A minibinder against a Fido domain-containing protein from Enterococcaceae

The binder covered a largely helical surface of this Fido domain-containing protein, where nonpolar side chains lay among charged and polar ones. All effects described here were judged at the interface of computed structures, and none was measured.

Target sequence: MTEKRIIYLNEEMVQDIYLKTMEVSESTYSGIINPKTLESVLTQIQNDLYYPTFISKLSRLFIAITKFHCFQDGNKRSAIALSVGFLLFNGYSNILSDFIDVTENIVVLLAANVLSEEDCTDIICAIIEGNYNDDESLKLIIIKAMEDYEKIQKNFL

Starting binder, 67 residues: MISKPSPLLVFFSLYPEAIGPAGEGGPTPEIIELLREAYEEAKEDPEDFKAFLDYLKDSGIEEYLEQ

In the starting design, the binder's first helix lay against target residues including Ile17, Lys20, Val84, Leu88, Phe89 and Ile100. Its second helix reached target Ser93, Asn94 and Leu96, and its third met target Lys20 and Val24. Each candidate was made from the running best and compared with it.

1. For binding to the target, F12R/D48P was predicted to be strongly detrimental. Binder Phe12 had grazed target Leu88, and Asp48 had made a backbone hydrogen bond to target Lys20. No reliable pose emerged. Proline relieved a like-charge pairing with target Glu23 but may have distorted the third helix, while arginine put a charge near a leucine.

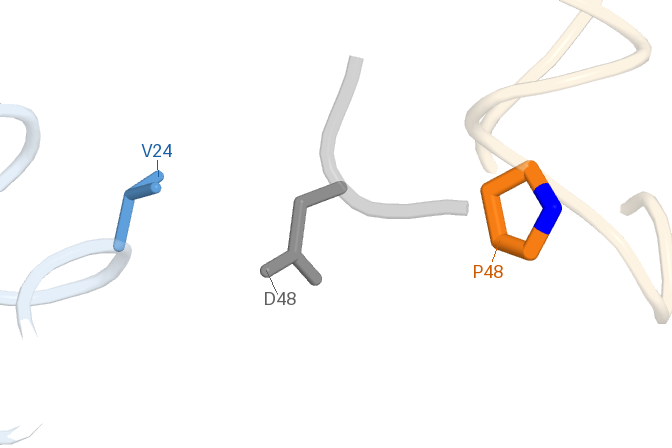
D48P laid onto the earlier design's pose near target Val24, with the old side chain gray, the new one orange and target residues blue, as in all close-ups. In every panel, a dashed line is a polar contact in that particular model; the description keeps to bonds found in a majority of the models.

2. Variant F11M/F49W was predicted to be sharply affinity-lowering. Binder Met11 kept the phenylalanine's contacts with target Gly85, Leu88 and Phe89 and added Ile17. Trp49, however, lost the packing that Phe49 had made against target Lys20 and Val24, and binder Ser3 and Pro5 also lost contacts. The larger ring may have fitted poorly, though neither substitution was tested alone.

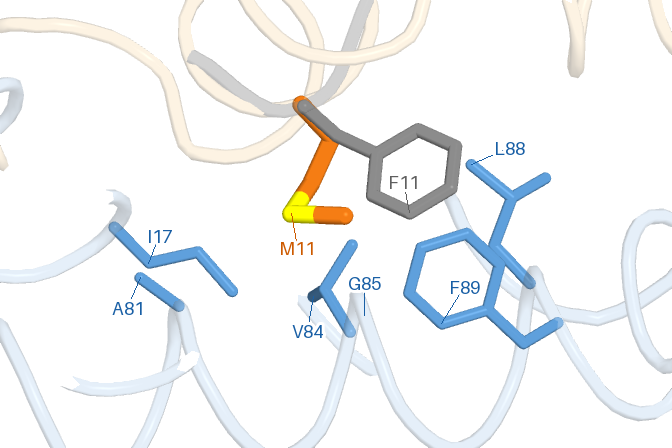
F11M among target Ile17, Val84, Gly85, Leu88 and Phe89.

3. Bearing S3T/P7V/F49L, the binder was expected to bind the target far less strongly. Thr3 lost the contact with target Arg77, Val7 kept target Val84 and Ile100 but left Ala81, and Leu49 made no lasting contact. The pose shifted, gaining contacts near the binder's N-terminus while its Phe11 left target Phe89. Those gains apparently could not offset the losses.

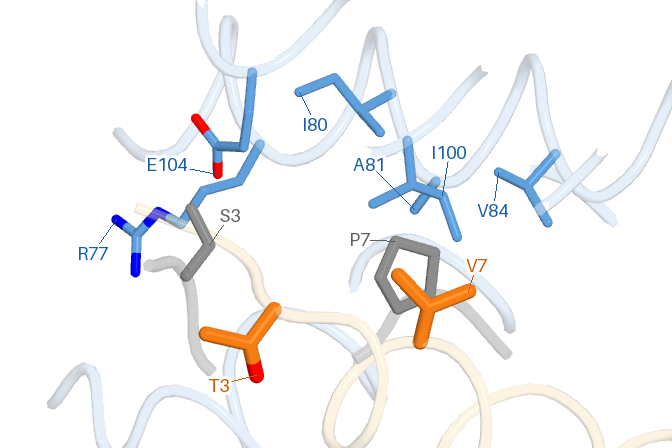
P7V and S3T near target Arg77, Ala81, Val84 and Ile100.

4. With F11E/D45E, the modelled binder held the target much less firmly, and its placement was uncertain. Binder Phe11 had rested on target Gly85, Leu88 and Phe89, whereas Asp45 had only brushed target Val24. Burying a carboxylate in that nonpolar patch was the likelier cost.

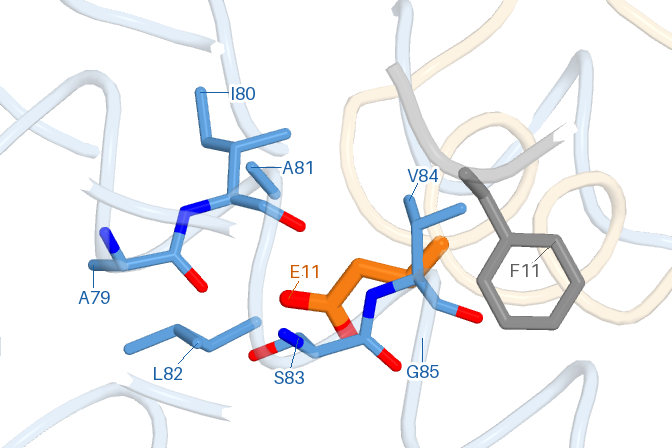
F11E laid onto the earlier design's pose, beside target Ala81, Val84 and Gly85.

5. Y15H/F49V was predicted to be highly detrimental to binding. Binder Tyr15 had covered target Ile17 and Phe89, and Phe49 had covered target Lys20 and Val24. Both replacements were smaller, and histidine was more polar, so two packing sites may have weakened together. No dependable pose was found.

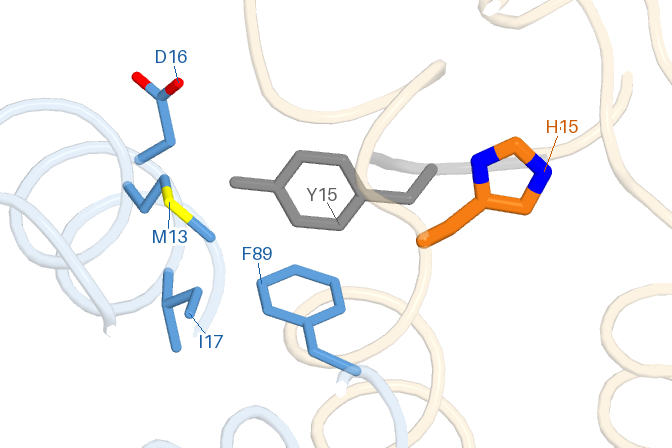
Y15H with target Met13, Asp16, Ile17 and Phe89.

6. Variant M1L/E30Y/L34Q was computed to be strongly affinity-lowering. Binder Met1 had scarcely reached target Glu104, but Glu30 had lain against target Asn94, and Leu34 against target Ser93 and Leu96. The candidate could not be placed with confidence. Trading a leucine pairing for a polar amide may have loosened the second helix.

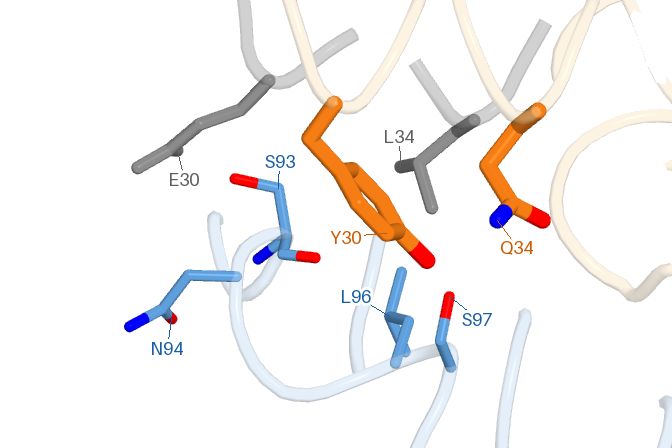
E30Y and L34Q laid onto the earlier design's pose, by target Ser93, Asn94, Leu96 and Ser97.

7. Bearing P5R/E30Y/L34F, the binder was predicted to bind far more weakly, again without a trustworthy pose. Arginine replaced a compact proline that had sat on target Thr21 and Val24, and two aromatic rings entered the second helix opposite target Ser93, Asn94 and Leu96. Position 34 stayed nonpolar, so shape may have mattered, but any of the substitutions could have been responsible.

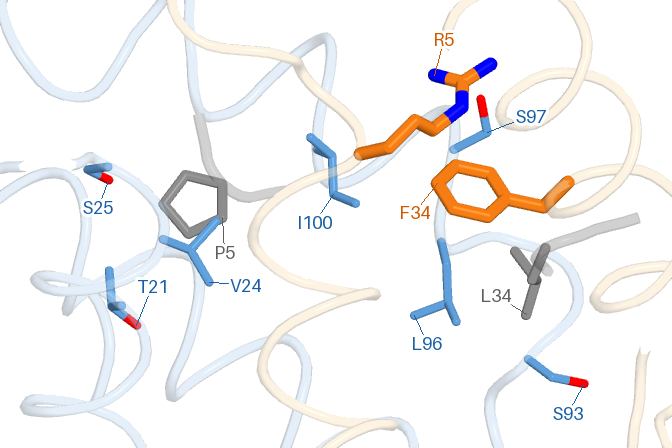
L34F and P5R with target Thr21, Val24, Ser93 and Leu96.

8. With Y15F/I61V, the binder was expected to hold the target much less firmly, and no settled pose appeared. Binder position 15 lost only a hydroxyl from the ring facing target Ile17 and Phe89, and Ile61 had made no regular target contact. The contacts did not explain so large a drop.

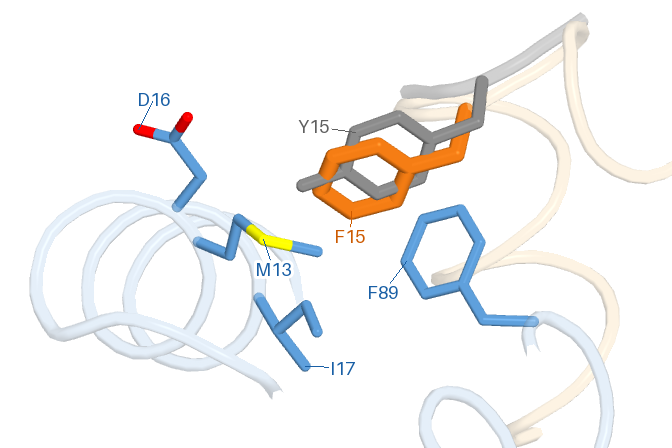
Y15F beside target Met13, Asp16, Ile17 and Phe89.

9. For binding to the target, F11I/A18L was predicted to be beneficial. Binder Ile11 kept target Gly85 and Leu88, gave up Phe89 and added Ile17 and Val84. Leu18 reached target Leu88 and Phe89, where alanine had made no stable contact. Binder Pro7 also gained target Ile80, and binder Ile31 gained target Ser93. Together, the two aliphatic side chains seemed to cover the nonpolar patch more fully. This candidate became the running best.

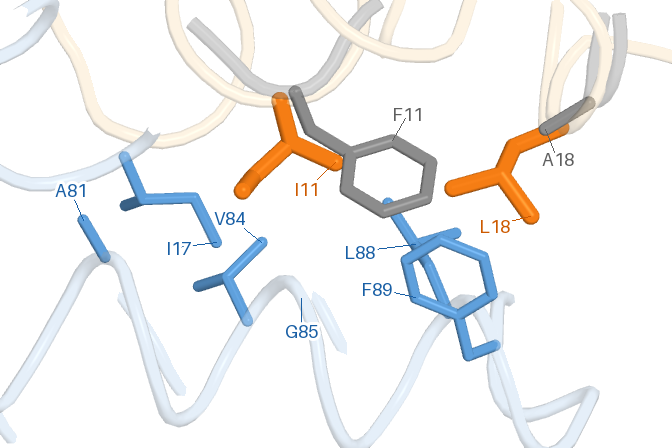
F11I and A18L against target Ile17, Val84, Gly85, Leu88 and Phe89.

10. Variant S6Q/Y15F was predicted to be roughly affinity-preserving. Unlike the serine, binder Gln6 reached target Val24 and Arg77 and hydrogen-bonded to Ser25. Phe15 kept target Ile17 and Phe89 and added Met13. Binder Lys4 engaged target Ser97, Ile100 and Asp101, but Pro5 left target Thr21 and Glu23, and Pro7 left target Val84. Gains and losses appeared to cancel, and neither substitution was kept.

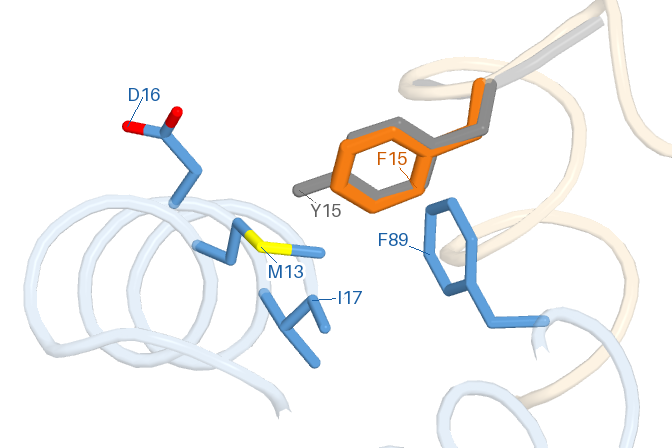
Y15F facing target Met13, Ile17 and Phe89.

11. Bearing S13E/L14Y/Y15F, the binder was computed to bind much less strongly, with no credible pose. Binder Ser13 had lightly touched target Lys20, and Leu14 had nestled against target Asp16, Ile17 and Lys20. Since Phe15 had just been tolerated, suspicion fell on the bulkier Tyr14 or the charged Glu13, despite the latter's chance to pair with the lysine.

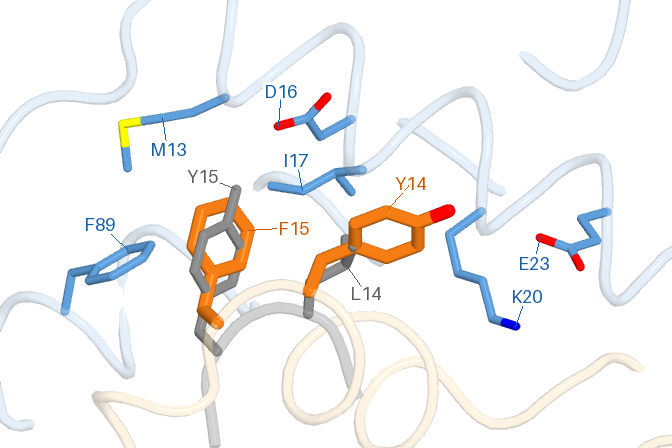
Y15F and L14Y near target Asp16, Ile17, Lys20 and Phe89.

12. With S3T/V10T/E24P, the modelled binder held the target far less firmly. Binder Val10 had met target Ile17, Lys20 and Thr21, whereas the similarly shaped but polar Thr10 kept only Lys20. Thr3 lost a faint contact with target Arg77, and binder Pro5 left target Glu23. Binder position 24 stayed off the interface, although proline could have altered its loop. The loss could not be assigned to one substitution.

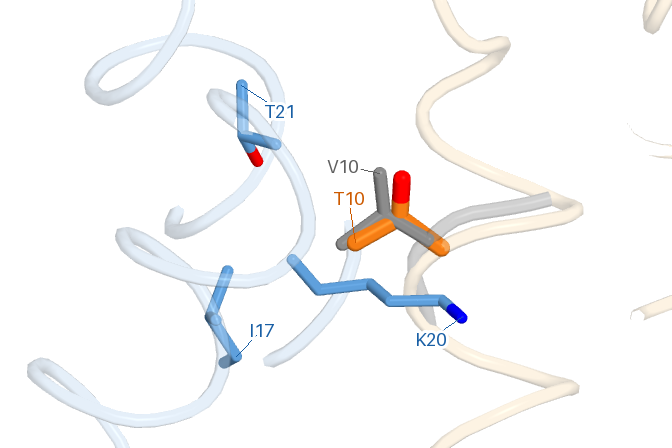
V10T beside target Ile17, Lys20 and Thr21.

13. K4R/L34T was predicted to be severely detrimental to binding, and the pose was unresolved. Binder position 4, only loosely touching target Glu23 and Arg77, kept its charge. Threonine at 34 was shorter and more polar than the leucine that had met target Ser93 and Leu96, making it the more plausible cause.

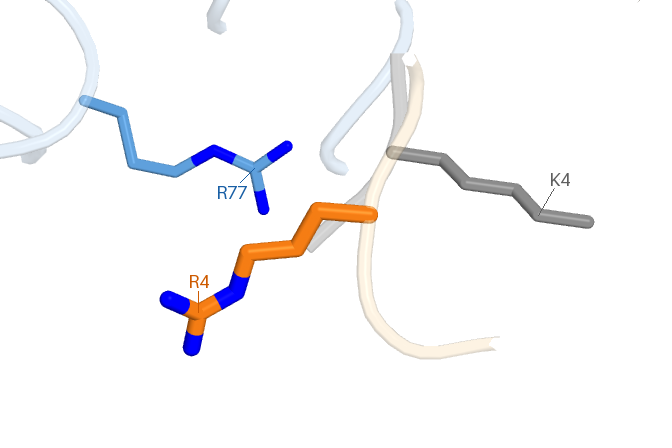
K4R near target Arg77.

14. Variant V10Q/L34Q was expected to be greatly affinity-lowering. Polar amides replaced binder Val10, which had faced target Ile17, Lys20 and Thr21, and Leu34, which had faced target Ser93 and Leu96. No convincing pose remained, perhaps because nonpolar packing was disturbed on two helices at once.

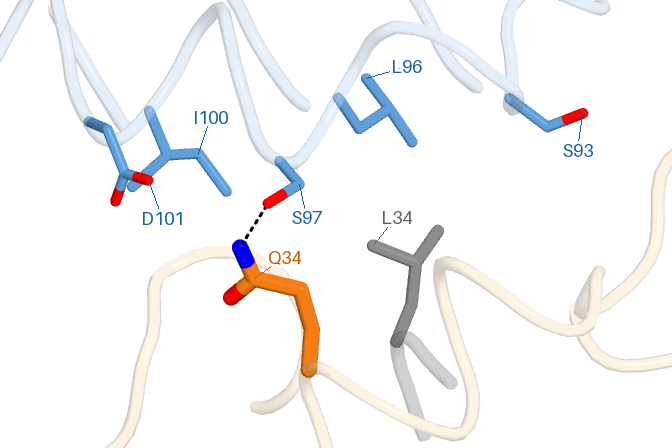
L34Q with target Ser93, Leu96, Ser97 and Ile100.

15. Bearing S6Q/P7V/S13T, the binder was predicted to bind the target more strongly. Gln6 only skimmed target Val24 and Ser25. Val7 exchanged the proline's contacts with target Ile80 and Ala81 for Ile100 while keeping Val84, and Thr13 packed against target Lys20, which serine had merely grazed. Binder Lys4 hydrogen-bonded to target Ser97 and lay on Ile100, though binder Pro5 and Leu8 lost contacts. The branched side chains may have seated the helix better, but S6Q and P7V had each appeared in candidates that brought no gain, so the credit belonged to the combination. It became the running best.

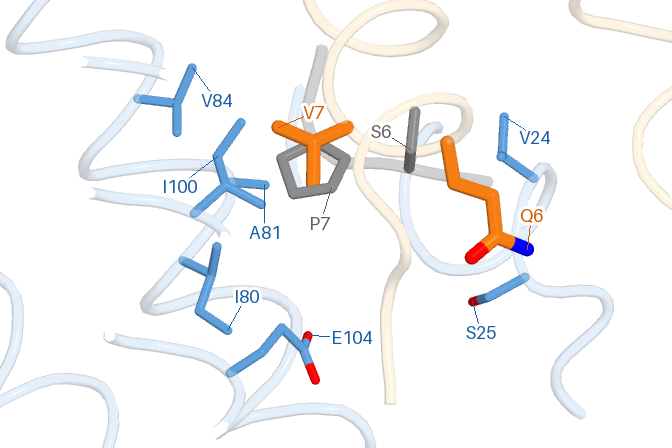
P7V and S6Q with target Val24, Ser25, Val84 and Ile100.

16. With I2V/V7A, the binder was expected to hold the target less firmly. Val2 retained the isoleucine's contacts with target Arg77 and Ile80, but Ala7 lost target Val84 and hardly reached Ile100. A new backbone hydrogen bond from binder Ser3 to target Glu104 and packing of binder Ile11 on target Leu88 did not compensate. Alanine was probably too small for the site.

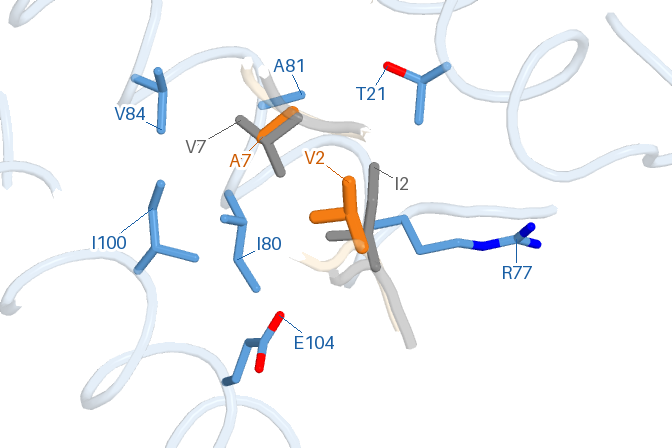
I2V and V7A near target Arg77, Ile80, Val84 and Ile100.

17. For binding to the target, V10T/Y15F was predicted to be about neutral. Binder Thr10 kept target Ile17 and Lys20 but lost Thr21 and Val24, while Phe15 added target Met13 to Ile17 and Phe89. The changes may have offset each other, and threonine at 10 was evidently tolerable in this setting. The running best was unchanged.

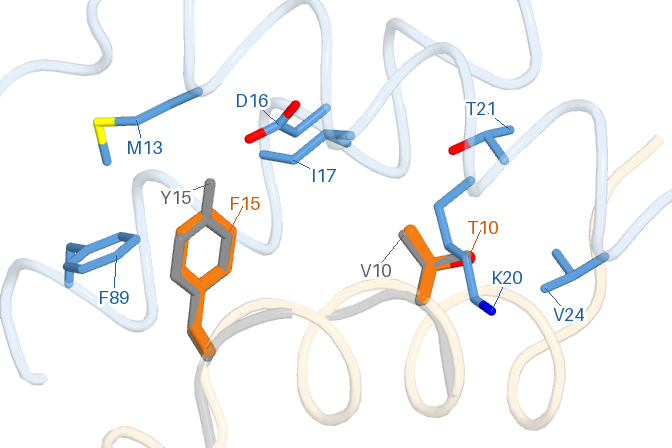
V10T and Y15F with target Met13, Ile17, Lys20, Thr21 and Phe89.

The best design overall was candidate 15, carrying S6Q/P7V/F11I/S13T/A18L. Its predicted binding was far better than that of the starting design, and its interface was modelled with confidence.

Final binder: MISKPQVLLVIFTLYPELIGPAGEGGPTPEIIELLREAYEEAKEDPEDFKAFLDYLKDSGIEEYLEQ

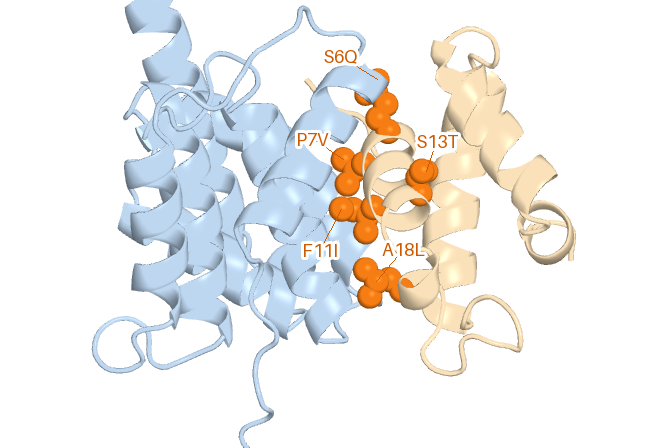
The whole final complex, with the target pale blue, the binder pale orange and side chains that differ from the start as orange spheres.

The predictions favored broad nonpolar coverage by the binder's first helix and the following loop. Ile11 and Leu18 together covered target Ile17, Gly85, Leu88 and Phe89, with a tyrosine or, in later candidates, phenylalanine ring at 15. Binder Val7 suited target Val84 and Ile100, while Val10, Thr13 and Leu14 surrounded target Lys20. Around this core, binder Ile2 lay on target Arg77 and Ile80, Lys4 formed a salt bridge with target Asp101, and both Lys4 and Glu37 hydrogen-bonded to target Ser97. Leu34 held the second helix against target Leu96.

The predictions argued against a charge at binder position 11, a very small side chain at 7, and glutamine at 10 or tyrosine at 14. Every candidate that replaced binder Leu34 or Phe49 also fared much worse, although Phe49 was not among the final contacts. Because substitutions always came in groups, these preferences remained inferences.